# Mutating a minibinder against ADP-ribosylation factor-like protein 16

The target is ADP-ribosylation factor-like protein 16 from Homosclerophorida.

Target sequence: MCLLLGVRGVGKTLLLKQLQAVLSGEQVNQKETPPTIPTVGTNLVTLKFGKKTCTVRELGGCMAPIWNSYFKGVTHLIFMIDLAHRQQVAASCIELLNSLSSNDLQEVRVLILFNKIDIEVPVGMTFTEISSILRLDDIMSTSPQTVDVLHCSAIRGDGLSEVVQWLETHASHN

Starting binder: NESKYTVSAAEFRETLRLQTKALEDPSSLSPEERARLEELLDKVLAAKKARPNGGEGFKGFEEALAQ

Computed backbone of the complex, before any changes:
């Protein structure tokens, strides 16, 4: 089970839709199953990589106080951060640290996914500078979890093939 | 002794304020504000690493966000 977390508005639902589109280029010729939200703020999607599959559960950002109720049995975590909303980036990183401190997540493999790389960064600030302000290297080095970092634009499709490859390589099973 | 919460709600709010200020414009932080942010981030990272009583080191963060 892969869990998809992130604060409100980071693009989680759009990411899942776009990943399905990338993977189901062969499946677009069949009827699409509309996404469902079986409970407040959750969504469950099964991604298919040929014969291998990965089930992803999206949790709504408003559910952050109860995310830990969904941590048992999770093997992989995608934590999504929105670069376009600088005011939310710091809170997102602290929320990530809060989630990773859970006893149920100590052995998960983590992907930190920075979304909306298509948004123009103000003059003089690169991702390297943002990463330094966030202390991203320290977050990764002090975590017992294996932590990977990718960038994407869910709306434009940039970086999605790398996310697909990460899921297929690490989170999929027969 | 398990009485040590390493980061309070006020400290989380201050961390969020200073880190966001730095993310908007790094030059906007005074030397004092920069030193304070580094101190706070050291404390947050230490709380995450310590993991006392099933993660209670971050209890103040939920309280800080409730406002």
């Amino acid at each position: 089970m892969c869990l998809l977390l992130g604060v409100r508005g980071v693009g989680k639902t759009l990411l899942l839709k776009q990943l399905q589109a990338v993977l189901s280029g062969e499946q677009v010729n069949q009827k699409e199953t509309p996404p469902t939200i079986p409970t407040v703020g959750t969504n469950l999607v099964t991604l298919k990589f040929g014969k291998k599959t990965c089930t992803v559960r999206e949790l709504g950002g408003c559910m952050a106080p109860i995310w830990n109720s969904y941590f048992k049995g999770v093997t992989h975590l995608i934590f999504m951060i929105d670069l376009a909303h600088r005011q939310q980036v710091a809170a997102s990183c602290i929320e990530l640290l809060n989630s990773l401190s859970s006893n149920d997540l100590q052995e998960v493999r983590v992907l930190i996914l920075f979304n909306k790389i298509d948004i123009e960064v103000p003059v003089g600030m690169t991702f390297t500078e943002i990463s330094s302000i966030l202390r991203l290297d320290d977050i990764m080095s002090t975590s017992p979890q294996t932590v990977d970092v990718l960038h994407c634009s869910a709306i434009r499709g940039d970086g999605l093939s790398e996310v697909v490859q990460w899921l297929e390589t690490h989170a999929s099973h027969n | 002794n398990e009485s040590k919460y390493t980061v309070s709600a006020a400290e989380f709010r201050e961390t969020l304020r200073l880190q966001t200020k730095a993310l908007e414009d790094p030059s906007s932080l005074s030397p004092e504000e920069r030193a304070r942010l580094e101190e706070l981030l050291d404390k947050v990272l230490a709380a995450k690493k310590a993991r006392p009583n099933g993660g209670e080191g971050f209890k103040g963060f939920e309280e800080a966000l409730a406002q």

All structures here are computed rather than measured, so every effect on binding is a prediction.

## Step 1: E62->D

Binder E62, in helix 3, only grazes target P65. The mutation shortens it and keeps its negative charge.

The modelled interface is essentially unchanged, and the starting design stays. D62 lies near target E95, a like charge, so it offers no evident attraction.

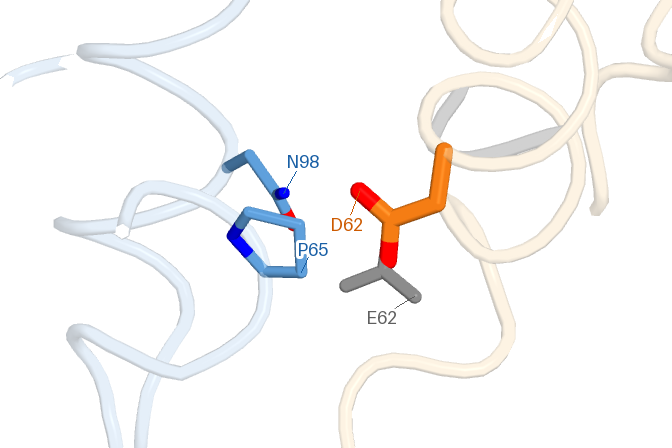
E62->D near target P65 and N98, with the old side chain gray, the new one orange and target residues blue. Only one of the repeated predictions is pictured each time, with dashes for its possible hydrogen bonds; a bond that most other predictions lack is treated as absent in the text.

## Step 2: G55->S and E62->L

Binder G55, in a loop, brushes target S101 and gains a small polar side chain. E62, at the edge of target P65, becomes hydrophobic.

The modelled interface holds steady, and neither mutation is kept. S55 still only brushes S101, while L62 rests against P65. Binder K48 also settles against target S143, and the backbone of binder P52 hydrogen-bonds to target N103. Added contacts need not bring a predicted gain.

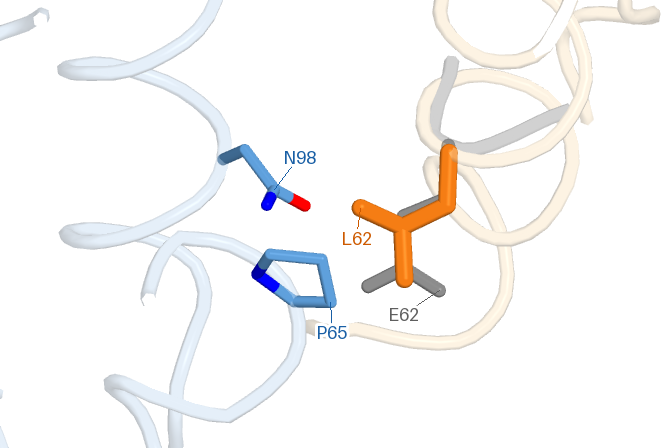
E62->L with target P65 and N98.

## Step 3: K48->W and F61->E

Binder K48, in helix 2, lies against target L97 and L100 and hydrogen-bonds to S143. Binder F61, in helix 3, covers target I94, E95 and N98.

The pair leaves the modelled interface about where it was and is dropped. W48 spreads over target L97, L100, I139, T142 and S143 and hydrogen-bonds to the L97 backbone. E61 retains I94 but brings its charge near E95. A gain at one site may offset a loss at the other, though neither is tested alone.

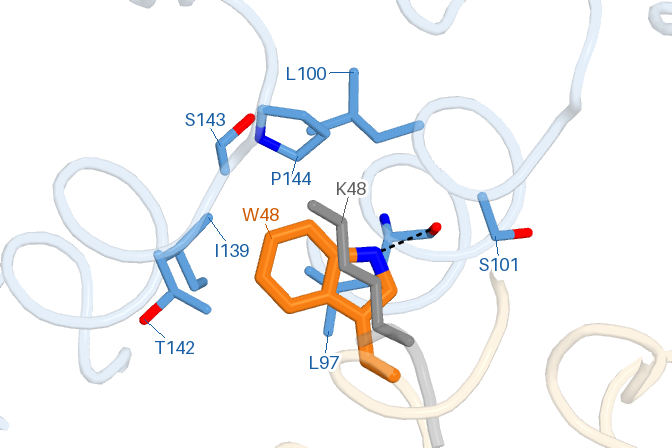
K48->W with target L97, L100, S101, I139 and T142 to P144.

## Step 4: Q19->L and E38->Q

Binder Q19, in helix 1, contacts target A90 and hydrogen-bonds to the I133 backbone. Binder E38, in helix 2, forms a salt bridge with target R135.

The modelled interface deteriorates sharply, and both mutations are discarded. The binder has no reliable placement, so new contacts cannot be read. Neutralizing E38 removes a charge pair, and branched leucine may fit poorly at 19; either could be responsible.

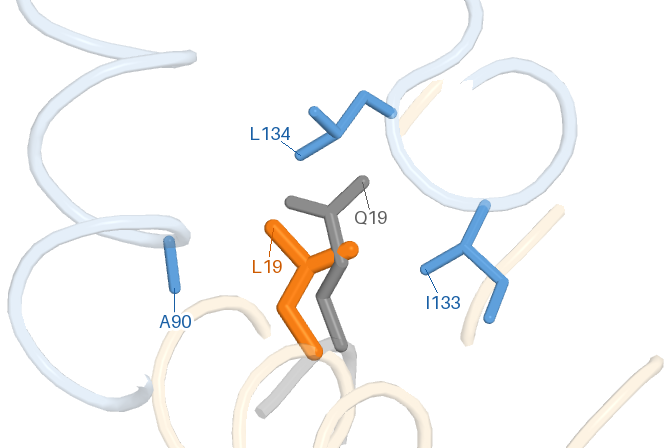
Q19->L with target A90, I133 and L134.

## Step 5: T20->S

Binder T20, in helix 1, sits against target Q87. Serine keeps its hydroxyl and lacks its methyl group.

Little changes in the modelled interface, and threonine stays. S20 only skims target Q87 and A90, suggesting that the methyl group contributes little.

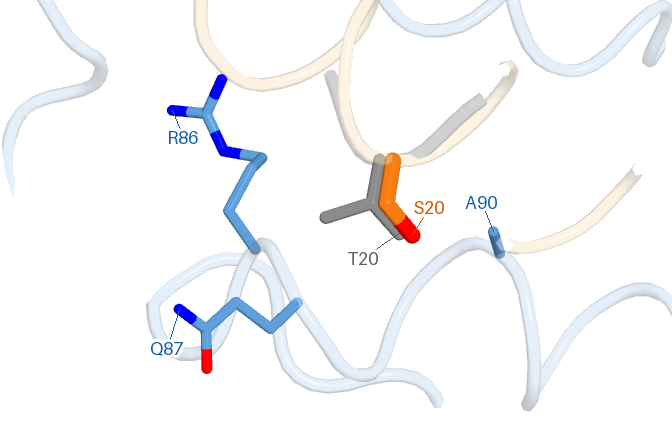
T20->S with target R86, Q87 and A90.

## Step 6: L23->V and F58->L

Binder L23, in helix 1, nestles among target V89, I130, I133 and L134, and its backbone hydrogen-bonds to R86. Binder F58, in a loop, lies across target I94, L97 and N98.

A large deterioration of the modelled interface follows, leaving no dependable pose, and the pair is dropped. Both replacements are hydrophobic but smaller, so either may leave its patch underfilled.

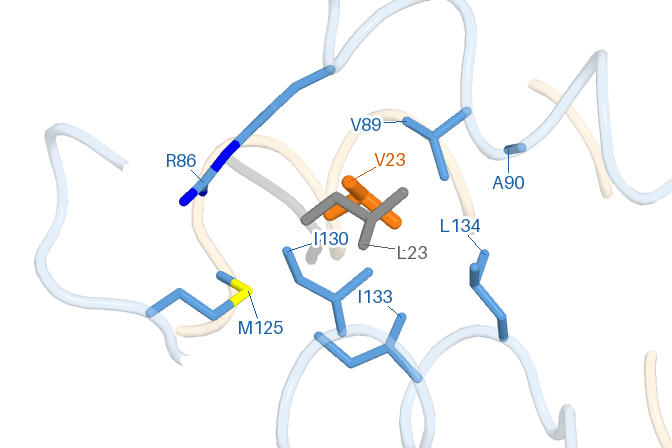
L23->V with target R86, V89, A90, M125, I130, I133 and L134.

## Step 7: L16->R and L23->M

Binder L16, in helix 1, touches target A90, A91 and I94. L23, in the hydrophobic cluster around target I133, becomes a more flexible, unbranched residue.

The modelled interface deteriorates so much that the binder's position is uncertain, and neither mutation survives. Arginine's charge would plausibly suit the nonpolar surface badly, but methionine at 23 may share the blame.

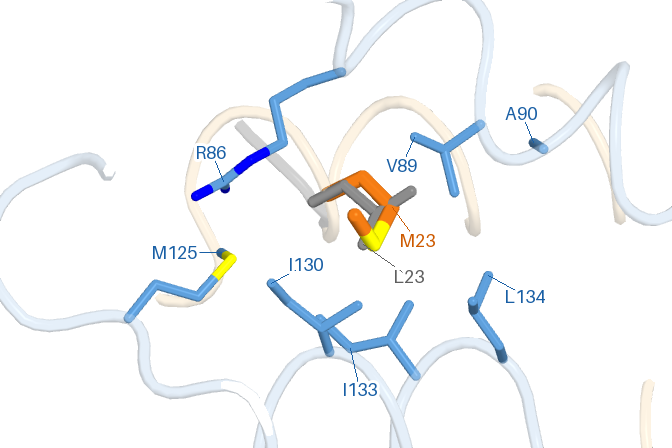
L23->M with target R86, V89, A90, M125, I130, I133 and L134.

## Step 8: L16->F

Binder L16, against target A90, A91 and I94, now changes alone to a larger aromatic residue.

The modelled interface deteriorates, so leucine remains. F16 keeps A91 and I94 but loses A90, and binder L45 parts from target I139, although backbone hydrogen bonds appear elsewhere. The ring probably fits this surface less well than leucine does.

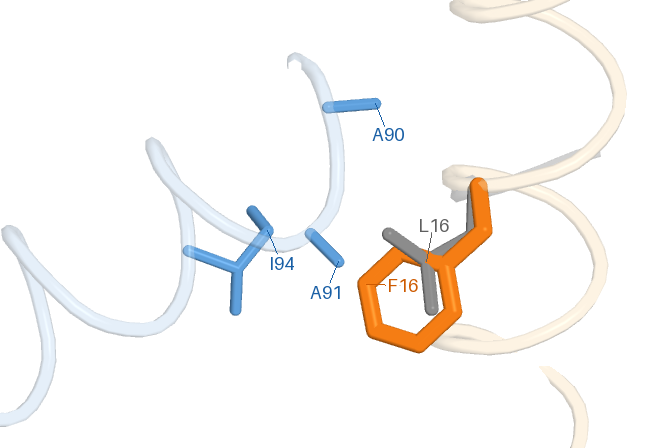
L16->F with target A90, A91 and I94.

## Step 9: T20->A and K48->V

Binder T20 contacts target Q87, while binder K48 reaches target L97, L100 and S143. Both side chains become shorter and nonpolar.

This step makes the modelled interface deteriorate and is not kept. A20 still meets Q87, and binder K49 picks up target T142, but V48 retains only L97. Lost reach at 48 is a plausible cause, consistent with the tolerance of tryptophan in step 3, though the mutations are not separated.

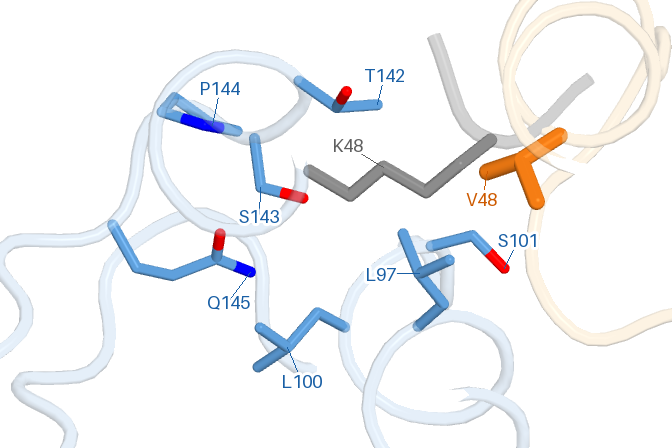
K48->V with target L97, L100, S101 and T142 to Q145.

## Step 10: L41->V and F58->Y

Binder L41, in helix 2, leans on target R135. F58, over target I94, L97 and N98, gains a hydroxyl.

The modelled interface deteriorates severely, with no trustworthy arrangement of the chains, and both mutations are dropped. Valine is shorter and less favorable in a helix, while tyrosine's hydroxyl may lack room or a partner. Their effects cannot be told apart.

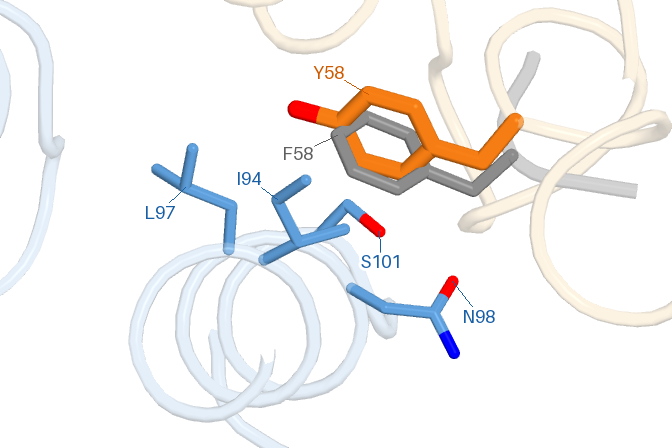
F58->Y with target I94, L97, N98 and S101.

## Step 11: Q19->M

Binder Q19 touches target A90 and hydrogen-bonds to the I133 backbone. Methionine is similar in length but nonpolar.

The modelled interface improves, and this becomes the best design so far. M19 gives up the hydrogen bond and fits against target A90 and L134. Binder L16 loses target I94, but binder R51 meets target S101, and both R51 and the binder's G54 backbone hydrogen-bond to target N103.

A flexible hydrophobic chain probably suits this nonpolar site. The lost hydrogen bond alone is therefore unlikely to explain step 4, which points instead to leucine's shape or to E38->Q.

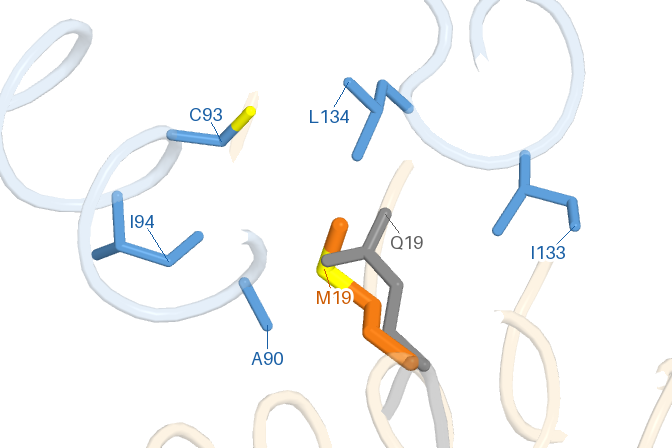
Q19->M with target A90, C93, I94, I133 and L134.

## Step 12: T15->I

In the design carrying M19, binder T15 in helix 1 makes only glancing contact with target I94. Isoleucine is larger and more hydrophobic.

Here the modelled interface deteriorates, and threonine is retained. I15 still only grazes I94. Binder K48 gains target S101 but loses L100, while binder L45 and F58 lose target L97 and I94, respectively. The added bulk may shift the binder, though the local contact does not explain the result.

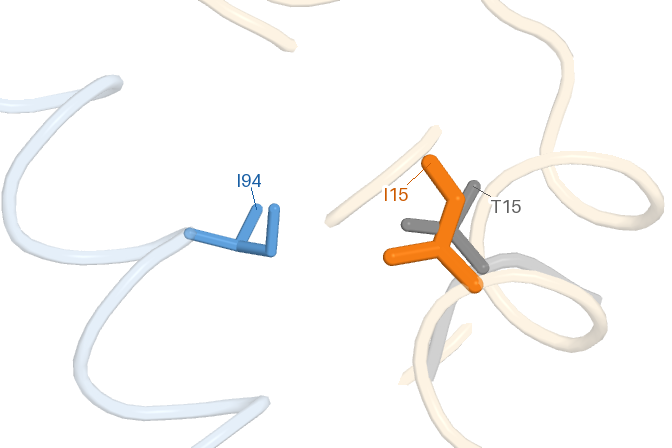
T15->I with target I94.

## Step 13: A22->S and V44->Y

Binder A22, in helix 1, rests on target I133. Binder V44, in helix 2, lightly touches target I94 and L97.

The deterioration of the modelled interface is large, no convincing pose emerges, and the pair is discarded. Serine would put a polar group against isoleucine, and tyrosine may crowd the space that valine occupies. Either or both could matter.

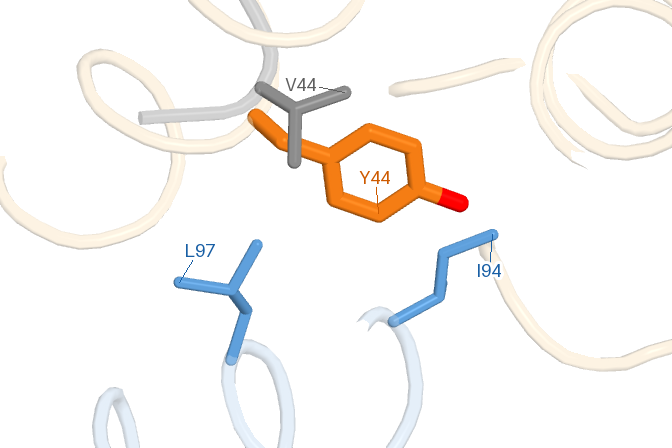
V44->Y with target I94 and L97.

## Step 14: F12->M and G57->N

Binder F12, in helix 1, contacts target I94. Binder G57, in the loop before helix 3, skims target N98 and S101.

The modelled interface deteriorates markedly, and neither mutation is kept. M12 still meets I94, but N57 has no lasting target contact. Despite some gains elsewhere, binder R51 loses target S101 and N103, and binder L45 loses target L97. The loop may have changed shape, although losing the ring at 12 could also contribute.

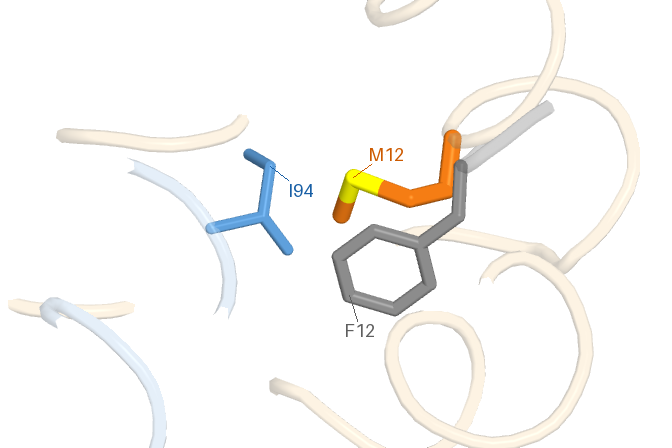
F12->M with target I94.

## Step 15: G57->A

Binder G57, close to target N98 and S101, now changes alone, gaining just a methyl group.

Even so, the modelled interface deteriorates sharply, and glycine stays. A57 makes no persistent target contact, and target N103 loses its hydrogen bonds to binder R51 and the backbones of binder G54 and G55. Glycine allows backbone angles that other residues disfavor, and this loop probably needs them. That would also fit the result with asparagine.

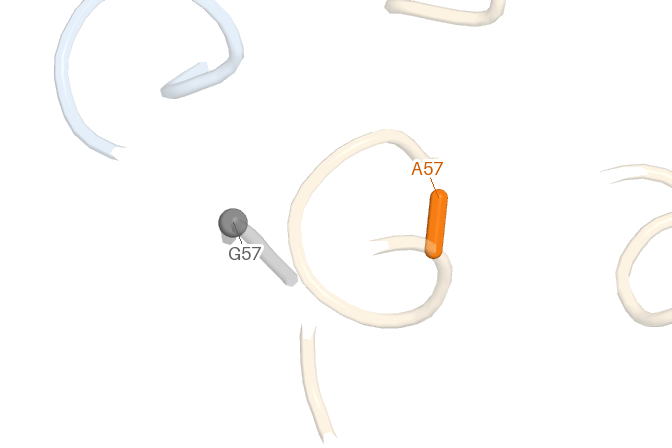
G57->A, with the old binder laid onto the new pose and no target residue close enough to be drawn.

## Step 16: E2->P and E62->R

In the best design so far, neither binder E2, in the N-terminal loop, nor E62, in helix 3, has a stable target contact.

The modelled interface improves, and both mutations are carried forward. P2 remains out of contact. R62 lies along target A64 and P65, hydrogen-bonds to the A64 backbone and forms a salt bridge with E95. Its length and positive charge plausibly supply what aspartate and leucine could not, although a contribution from P2 cannot be excluded.

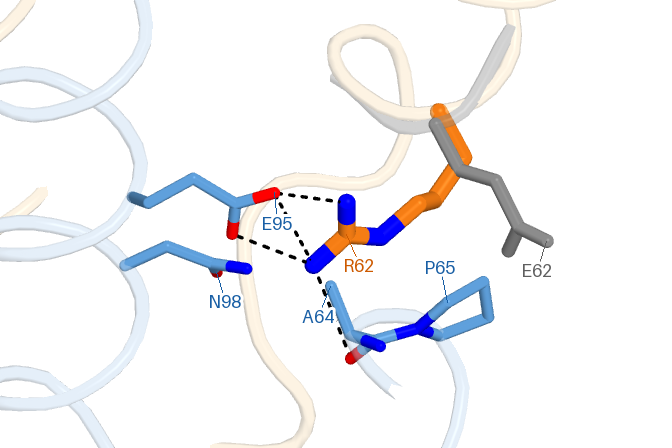
E62->R with target A64, P65, E95 and N98.

## The resulting design

The best design overall carries E2->P, Q19->M and E62->R. Its modelled interface is greatly improved over the start and is predicted with confidence.

Final binder: NPSKYTVSAAEFRETLRLMTKALEDPSSLSPEERARLEELLDKVLAAKKARPNGGEGFKGFREALAQ

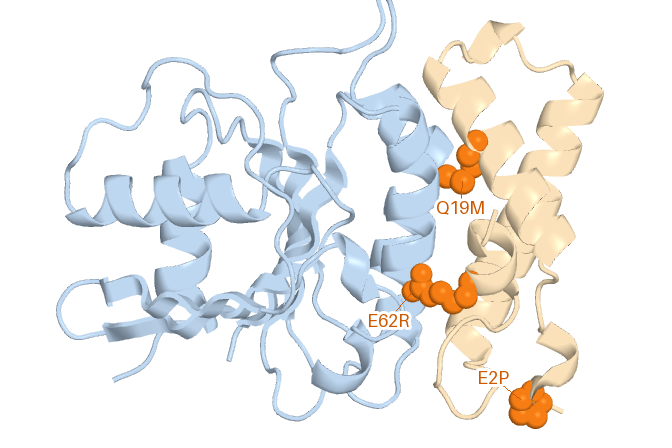
The whole final complex, with the target pale blue, the binder pale orange and side chains that differ from the start as orange spheres.

## What this target wants from a binder

The predictions favor well-fitted hydrophobic side chains on the target's helical surface. Binder F12, F58 and F61 gather around target I94, while binder L16, M19, A22 and L23 cover target A90, A91, V89, I133 and L134. Methionine is favored over glutamine at 19, and leucine over phenylalanine at 16.

Around this core, the predicted interface uses complementary polar groups. Acidic binder E38 and D42 pair with target R135, which binder L41 and L45 also touch. A long side chain at binder 48 reaches target L100 and S143, and binder R62 pairs with target E95. The loop holding binder R51 and G54 engages target N103 and appears to need glycine at 57.

The clearest things to avoid, according to the predictions, are a side chain at 57, an aromatic ring at 16 and isoleucine at 15. Changing binder 23 or 58, neutralizing 38, shortening 41 or 48, enlarging 44, charging 16 or making 22 polar also looks risky, but that evidence comes only from paired mutations.